# Designing a Minibinder for a NurA Domain-Containing Protein

The surface covered by the binder centered on an exposed β-strand of the target, with an aromatic patch and a loop on one side and a helix near the end of the chain on the other. The target was a NurA domain-containing protein from Actinomycetota, possibly a single domain of it, and the binder was a 71-residue minibinder. Every structure and binding outcome here came from computation, and nothing was measured.

Target sequence: MKFTVEAWDSDYGTPTDPELLDSTEDVDPSVELKPEDWRPLLSDFEPAGDVLFVDGVRRVDATLWIDQADDYPGFALAATYAAGVVRCDGEATLETAEVERGLFTAAPAEDVVTRAGTYEVRATKGTTSEELWLGIQQRMGELEGRVASQTGGAELVVVDGPLSHAREVENAVGYVKTQKVQYLPRELRPVLMSLPTGHRTPLFLTTTSWSRYSWYLRLAPGDGPAGGLVRCEIGADRPVAEAARIAHRVSATLPAFASEPHKDPRAPQNLYPIGGLERELRRRLGDRDLAIRALRRASRGM

Starting binder sequence: MKIYILEPRPFRSGRVKDRALRLNDDGSSTIGFWWRSRRDGLWHPAVVTVDAPLTDDEAKDAADDVLDELD

In silico complex, binder last:
């Protein structure tokens, strides 16, 4: 079954999906250790004491048809999205939260002004539901990068998801809790699947439009071979020895933030400051039923 | 700019969802809906005009009836 029909569902897939797609990116697993020397690595570093957690949420408020003079479909998604930052330095504090609204479409359009807020036009690459949804993801990621940049000043900045929109943030690490792509060649996968709790893999380099070091970490015990596994990434604009020290510090830091299974259905990989931040951001999106009614009222006034 | 909200409706097939209906001054009807292509399994937008005033139930059937032509 494909899930593209409701492209606006939250992305919390299972880390144990045996149907992972092989990566299309260039991957070099030899940058820290030669493949024949790959083994689990345990950090002896002190954990970071001042950590920021950055995350975003999104919601499709309505699907719209934008009426045009020709027969070309002018479909759009009206969405509300937010991003924020929590600081953990002995106590968790919400530092920043910002909310935006957008009208995501490939069609010529104008902003839609409603009683619930203005949906500003955001151009997308195409008109399928997947392409419109990806536009929302892009804008939410850009908002995450902005709020992370505005806050700054921590030993470690944990960005929930790939780091692509926060590359310039000092001390940023991308934190990927759900695995959808298999990066490692087949001969190295046993090291990954047998990682003890608290251990990381050696670094591997991935290269697309930008280069980054990645590693896997067994955050906590979990069900099955992929239980408790996460992937972390940082920019590769530094020597590998420096990247390895960062990987050690991150790997020593994150386990203390693992969530408990009875408190979070996505435990342990959904770190508890991220879970708390997500709940607060969702409250700030506002009432969806009020947003839909405001959009309907606006449509009648056009 | 005019906008129409696509509303959930019960459908005959699992290959159409959400629909807007516009009754035009010339007696025709225009239907906007999502449809799922068998070729790629993805949901695509469609806007189709029928030369008759359609009821809500007739618009649902018309959307389902044109799927093979869209695919």
């Amino acid at each position: 079954m494909k899930f593209t029909v409701e492209a606006w569902d939250s992305d919390y897939g299972t880390p144990t999906d045996p149907e992972l797609l092989d990566s299309t990116e260039d991957v070099d697993p030899s940058v820290e250790l030669k493949p024949e020397d790959w083994r689990p690595l345990l950090s002896d570093f002190e954990p970071a004491g001042d950590v920021l957690f950055v995350d975003g949420v999104r919601r499709v408020d309505a699907t719209l048809w934008i009426d045009q003079a020709d027969d070309y479909p002018g479909f759009a998604l009206a969405a509300t999205y937010a991003a924020g930052v929590v600081r953990c330095d002995g106590e968790a504090t919400l530092e920043t939260a910002e909310v935006e609204r957008g009208l995501f479409t490939a069609a010529p359009a104008e902003d839609v002004v409603t009683r619930a807020g203005t949906y500003e036009v955001r151009a997308t690459k195409g008109t399928t539901s997947e392409e419109l949804w990806l536009g929302i993801q892009q804008r939410m990621g850009e908002l995450e990068g902005r709020v992370a940049s505005q806050t700054g000043g921590a030993e470690l900045v944990v960005v929930d998801g790939p780091l692509s929109h926060a590359r310039e943030v000092e001390n940023a690490v991308g934190y990927v809790k759900t695995q959808k792509v298999q990066y490692l060649p087949r001969e190295l996968r046993p090291v990954l699947m047998s990682l003890p709790t608290g251990h990381r893999t050696p670094l591997f380099l991935t290269t697309t439009s930008w280069s980054r070091y990645s590693w896997y970490l067994r955050l906590a015990p979990g069900d099955g071979p992929a239980g408790g596994l996460v992937r972390c990434e940082i920019g590769a604009d530094r020597p590998v020895a420096e990247a390895a020290r960062i990987a050690h510090r991150v790997s020593a830091t994150l386990p203390a933030f693992a969530s408990e299974p009875h408190k979070d259905p996505r435990a342990p990989q959904n770190l508890y400051p991220i879970g708390g931040l997500e709940r607060e951001l969702r409250r700030r999106l506002g009432d969806r039923d009020l947003a839909i009614r405001a959009l309907r009222r606006a449509s009648r006034g056009m | 700019m005019k906008i129409y909200i696509l509303e959930p409706r019960p459908f005959r097939s699992g290959r159409v969802k959400d629909r807007a209906l516009r009754l035009n001054d010339d007696g025709s009807s225009t239907i906007g809906f999502w449809w799922r292509s068998r070729r790629d399994g993805l949901w695509h937008p469609a806007v189709v005009t029928v030369d008759a005033p359609l009821t809500d139930d007739e618009a649902k059937d018309a959307a389902d009836d044109v799927l093979d032509e869209l695919d």

In the starting model, the binder's first strand and its flanking residues paired with the target strand, the backbones of K2, Y4 and L6 hydrogen bonding to those of target D67, W65 and T63. Binder I3, I5 and E7 reached the target helix, while the other strands covered target W65, P73, F75 and the stretch around T128.

Each candidate was made from, and compared with, the best design so far, called the template.

## 1. G32I/R36W/A46I

The triple mutant G32I/R36W/A46I was predicted to bind far worse than the starting design, which remained the template. Binder G32, in the third strand, had only grazed target W65 and F75, and A46, in the fourth, had grazed target P73 and F75. Binder R36 had made no consistent contact.

The candidate could not be placed on the target with confidence. Isoleucine is much bulkier than glycine or alanine, so crowding of the aromatic patch was plausible, but none of the three mutations could be blamed individually.

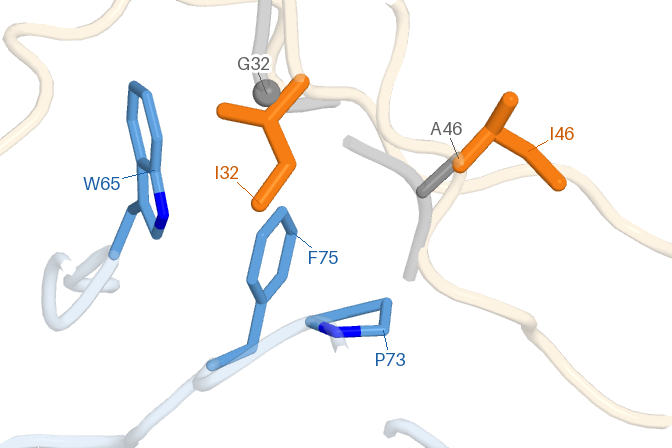
G32I and A46I are shown with the candidate laid onto the template's pose, old side chains in gray, new ones in orange and target W65, P73 and F75 in blue. Throughout, dashed lines are the polar contacts of just the one model drawn; the discussion ignores those that don't recur across predictions.

## 2. M1V

Predicted affinity rose with M1V, and this candidate became the template. The binder's N-terminal methionine had rested against target I66, A109 and E110, whereas the shorter valine only brushed I66, D67 and M302.

Nearby, binder I3 traded target I66, V112 and S299 for L64. In the fourth strand, binder L42 came against target E130, and the backbone of W43 hydrogen bonded to the same glutamate. Since valine itself touched less, the benefit may have come from these adjustments elsewhere.

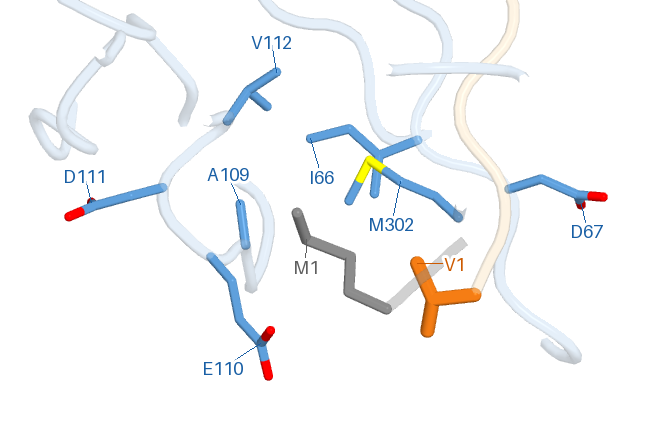
M1V is shown with target I66, D67, A109, E110 and M302 among its neighbors.

## 3. I5M/A20V/P45Y

I5M/A20V/P45Y underperformed badly in silico and was discarded. All three binder positions had been in the interface: I5 against target L64, L295 and R296, A20 against W65, and P45 against P73, F75 and T127.

No reliable complex emerged. Each replacement was longer or bulkier than the original and might have spoiled a close fit, although their effects could not be separated.

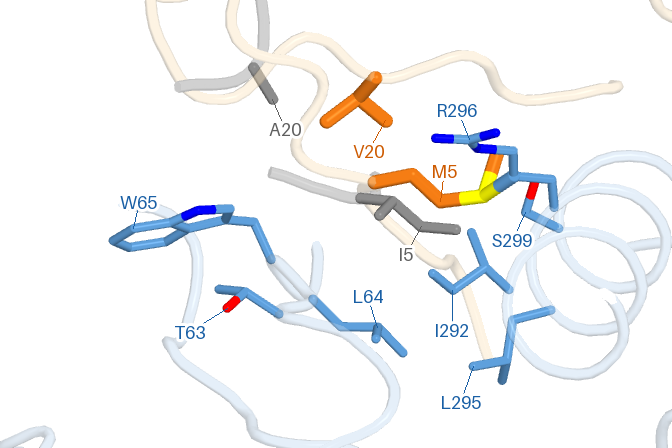
I5M and A20V appear with target residues including L64, W65, L295 and R296.

## 4. K60A

K60A was predicted to boost binding and was carried forward. Position 60 lay in the binder's helix, where neither lysine nor alanine kept any contact with the target, so the contacts did not explain the gain. Alanine favors helices, which made an effect on the binder's own fold one possibility.

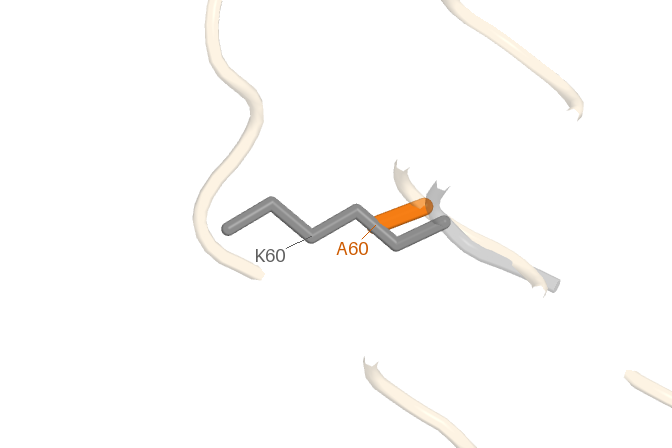
K60A is shown with no target residue near enough to be drawn.

## 5. I5D

With I5D, predicted affinity fell steeply, and the template kept its isoleucine. That first-strand side chain had nestled among target L64, L295 and R296, and without it the binder had no dependable placement.

Aspartate might have seemed a good partner for R296, but the site also held two leucines. Burying a charge against hydrocarbon costs favorable interactions with water, which probably compounded the loss of hydrophobic contact.

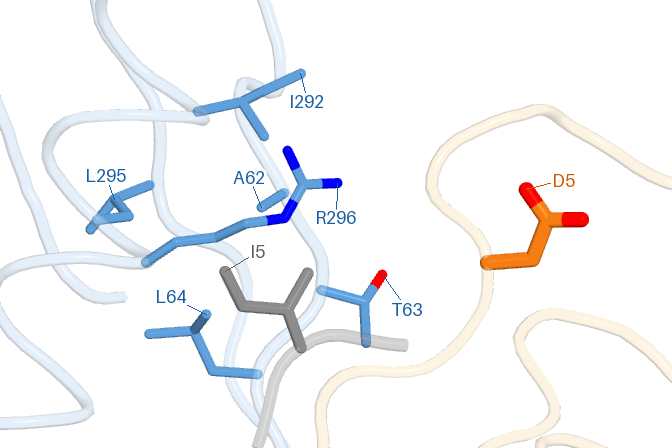
I5D is shown near target L64, I292, L295 and R296, with the candidate laid onto the template's pose.

## 6. R22Y

R22Y gave a much poorer predicted binder and was dropped. From the binder's second strand, R22 had lain against target W65 and formed a salt bridge with D67. Tyrosine held no lasting contact with the target, and the binder shifted.

A long, positively charged side chain can lie along a tryptophan ring while its tip reaches a carboxylate. The rigid, neutral tyrosine apparently served neither purpose here.

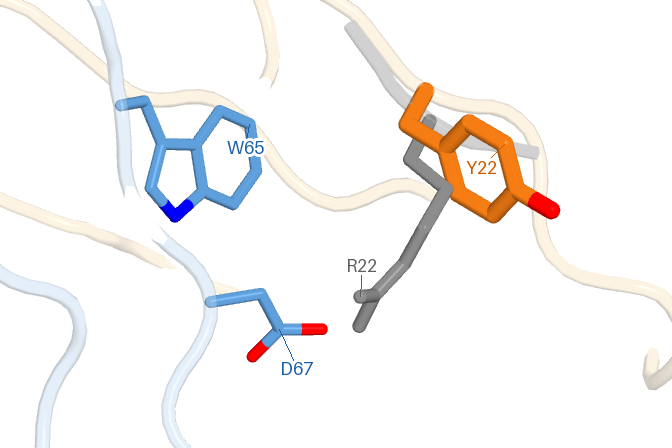
R22Y appears beside target W65 and D67.

## 7. E7D/K17T

Together, E7D/K17T were predicted to diminish binding greatly, so neither was kept. Binder E7, in the loop after the first strand, had formed a salt bridge with target R296, while K17, in the second strand, had only skimmed target S129.

The new complex was too uncertain to interpret. Aspartate keeps glutamate's charge but is one methylene shorter, so it may have fallen short of R296, though K17T could also have been responsible.

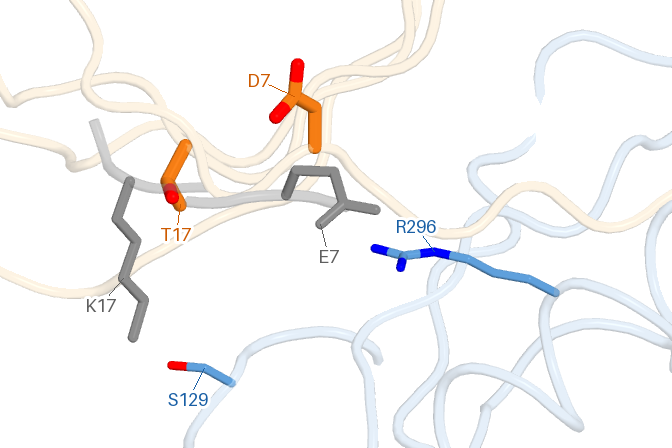
K17T and E7D are drawn with target S129 and R296.

## 8. L6I/D18L

The candidate carrying L6I/D18L was predicted to bind much worse, leaving the template unchanged. Binder L6 had shared a backbone hydrogen bond with target T63 and fitted against T63, W65 and F75. Binder D18, in the second strand, had made only glancing contact with T63.

No trustworthy pose was found. Isoleucine branches closer to the backbone than leucine and may have fitted poorly, while D18L removed a charge at the rim of the interface. Either could have contributed.

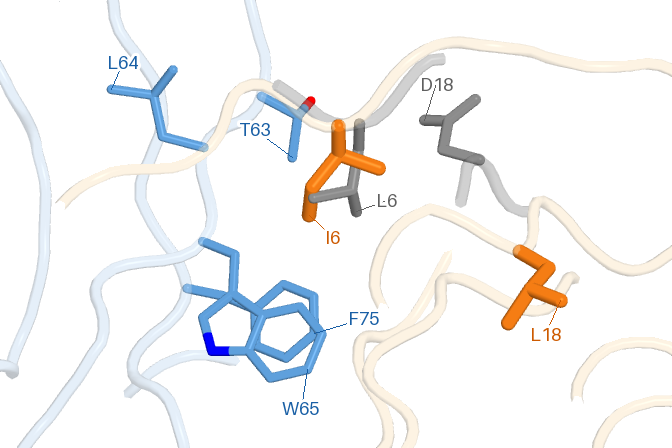
L6I and D18L are shown with target T63, L64, W65 and F75.

## 9. L42K/V47A

Predicted affinity fell sharply for L42K/V47A, and both fourth-strand mutations were left behind. Binder L42 had leaned on target T128 and E130, and lysine replaced this with a salt bridge to E130. Binder V47 had touched target W65 and P73, but alanine reached only P73.

The binder also moved, and its W43 lost both its contact and its backbone hydrogen bond with target E130. The new salt bridge evidently did not make up for the combined losses.

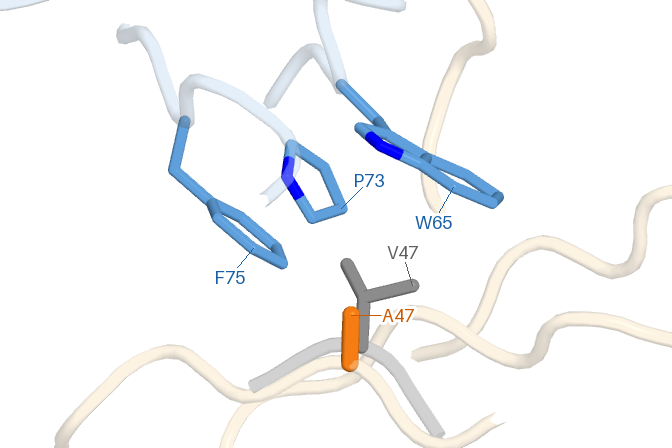
V47A appears with target W65, P73 and F75.

## 10. Y4T

Y4T underperformed the template by a wide margin in silico and was not retained. Binder Y4 had paired with the backbone of target W65 and lain against both W65 and D67. Threonine preserved the interactions with W65 but not with D67.

In the altered pose, binder V1, K2 and L6 gained contacts with target E110, D67 and L64, respectively, while binder T30 lost W65 and W43 lost E130. Threonine suits β-strands, so the result suggested that the large tyrosine side chain supplied something beyond strand pairing.

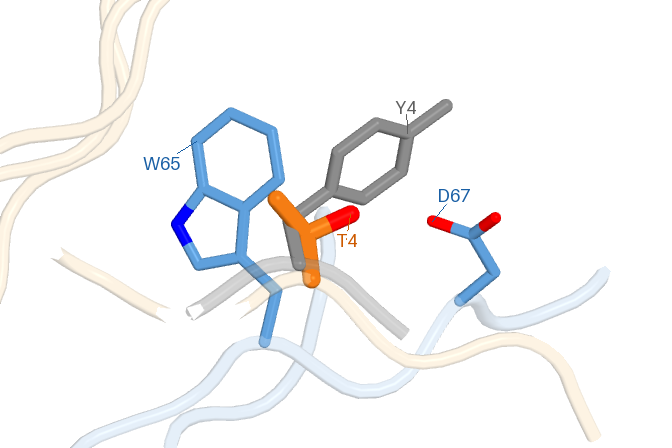
Y4T is shown next to target W65 and D67.

## 11. K2R/V16A

K2R/V16A made a better predicted binder, which became the template. Arginine at binder position 2 kept the positive charge and the backbone hydrogen bond to target D67. Position 16, in the binder's second strand, had no persistent target contact before or after. The contacts thus offered no explanation, and neither mutation could be credited alone.

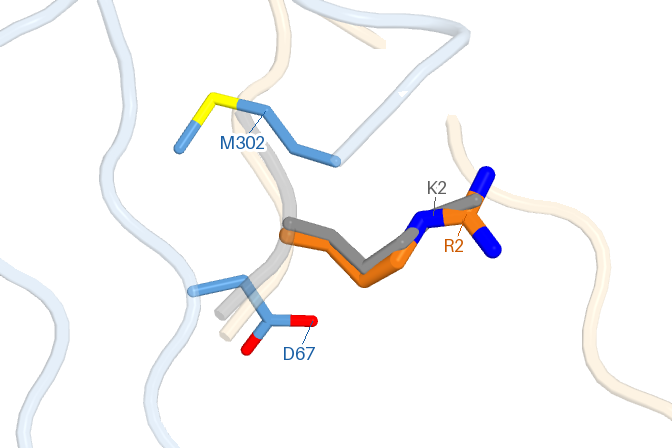
K2R is drawn with target D67 and M302.

## 12. V1M/I3F/R22K

V1M/I3F/R22K outperformed the template in silico and replaced it. The restored binder M1 again lay against target I66, A109 and E110, now with a backbone hydrogen bond to E110. Binder I3 had by this stage contacted target L64, S299 and M302, whereas phenylalanine spanned L64, V112, A298 and S299. Binder K22 preserved the contact with W65 and the salt bridge to D67, and as the pose shifted, both K22 and R2 settled against that aspartate.

The phenyl ring may have better filled the largely hydrophobic space between the target's strands and helix, but its contribution was not isolated. Because M1V had helped earlier, methionine either suited its new neighbors or was simply carried along by them.

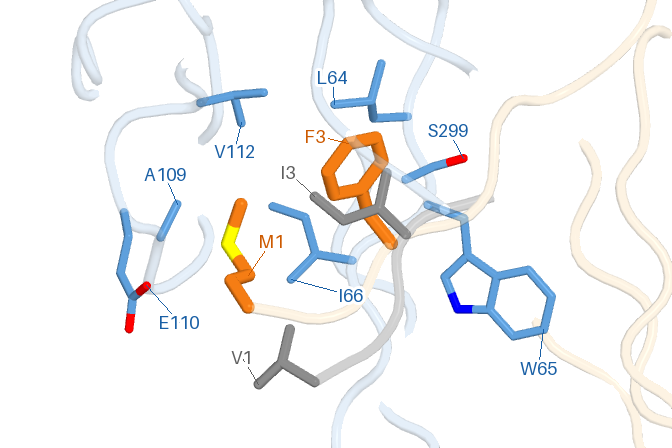
I3F and V1M appear with target residues including L64, I66, A109, E110, V112 and S299.

## 13. Y4R/A20V

Y4R/A20V was predicted to diminish binding severely and was rejected. Binder Y4 and A20 had both rested on target W65, with Y4 also pairing with its backbone and touching D67.

Although arginine could in principle have paired with D67, the candidate had no convincing bound arrangement. Loss of the tyrosine ring was consistent with the Y4T result. However, A20V had also been present in candidate 3 and was never tested alone, so it remained a suspect.

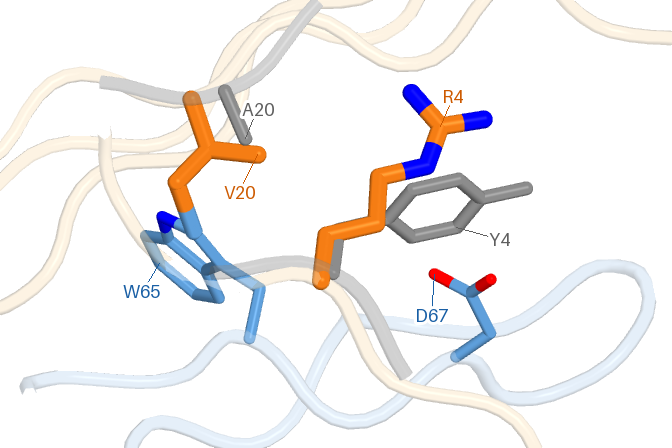
Y4R and A20V are shown beside target W65 and D67.

## 14. G32A

Predicted affinity was essentially unchanged by G32A, and the template kept glycine. The added methyl group turned marginal contact with target W65 and F75 into closer packing. Meanwhile, binder A20 lost target W65, L42 lost T128, and W43 lost its backbone hydrogen bond to E130. The site seemed to have room for a methyl group, with gains and losses roughly canceling.

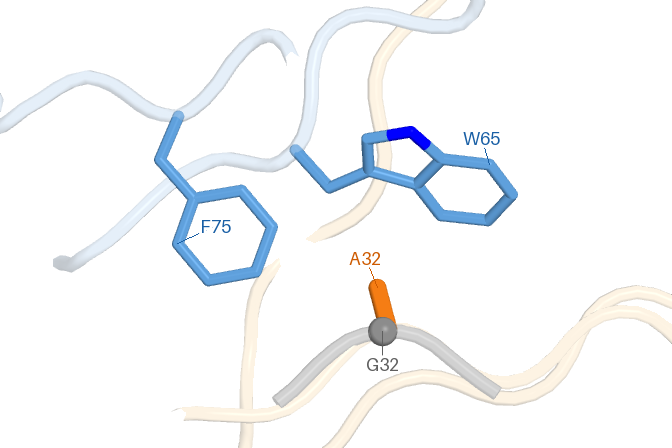
G32A appears with target W65 and F75.

## 15. W34R

W34R produced a far poorer predicted binder and was set aside. From the binder's third strand, W34 had stretched across target T63, F75, T128, S129 and L132. Arginine offered only a hydrogen bond to S129.

The binder repositioned, its F3 gaining target I66 while L42 lost T128 and E130 and W43 lost its hydrogen bond to E130. A flexible, charged chain was probably a poor substitute for the broad indole ring in this partly hydrophobic site.

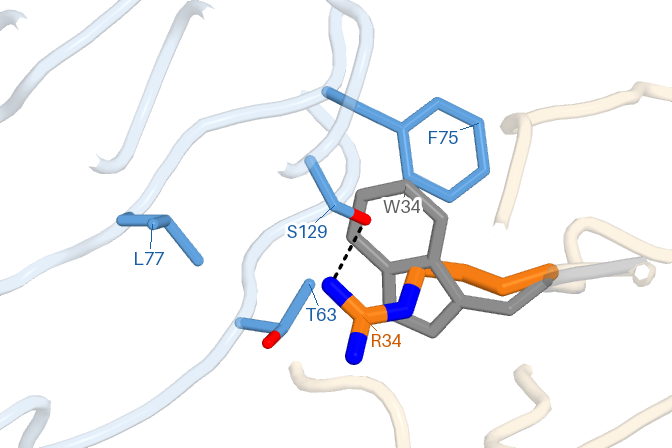
W34R is shown with target T63, F75, L77 and S129, with the old binder laid onto the new pose.

## The final design and what the target favored

Candidate 12 was the best design overall and was predicted to bind far better than the start, with a confidently modeled interface. Its net mutations were K2R/I3F/V16A/R22K/K60A, position 1 having returned to methionine.

Final binder sequence: MRFYILEPRPFRSGRAKDRALKLNDDGSSTIGFWWRSRRDGLWHPAVVTVDAPLTDDEAADAADDVLDELD

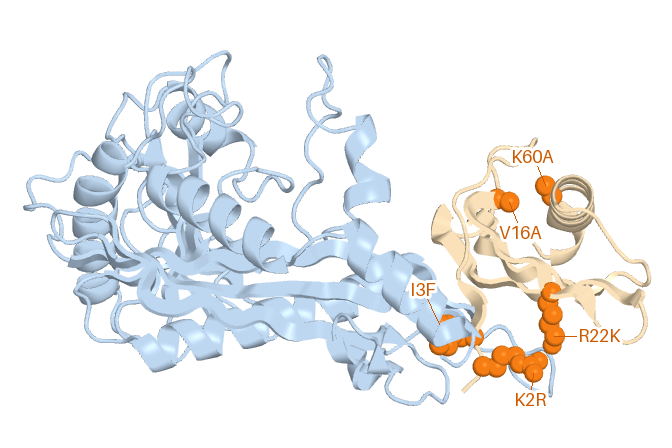
The whole final complex is shown with the target in pale blue, the binder in pale orange and the side chains that differ from the start as orange spheres.

The predictions favored a binder whose positions 2, 4 and 6 paired with the backbone of target D67, W65 and T63, supported by well-fitted side chains. Single mutations gave the clearest evidence, pointing to tyrosine at position 4 against target W65 and D67, a hydrophobic isoleucine at 5 against L295, and tryptophan at 34 across F75 and L132. They also favored a long, positive side chain at 22 beside target D67, which in the final model formed salt bridges with both K22 and R2.

Grouped mutations gave more tentative support to binder F3, L6, E7, L42, P45 and V47, and to small residues at 20 and 32 against target W65. Position 1 accepted methionine or valine, and alanine at 60 helped predicted binding without a steady target contact. The predictions argued against putting charge into the hydrophobic sites, removing the aromatic rings at 4 and 34, giving up the salt bridge at 22 and, less certainly, adding bulk over target W65, P73 and F75.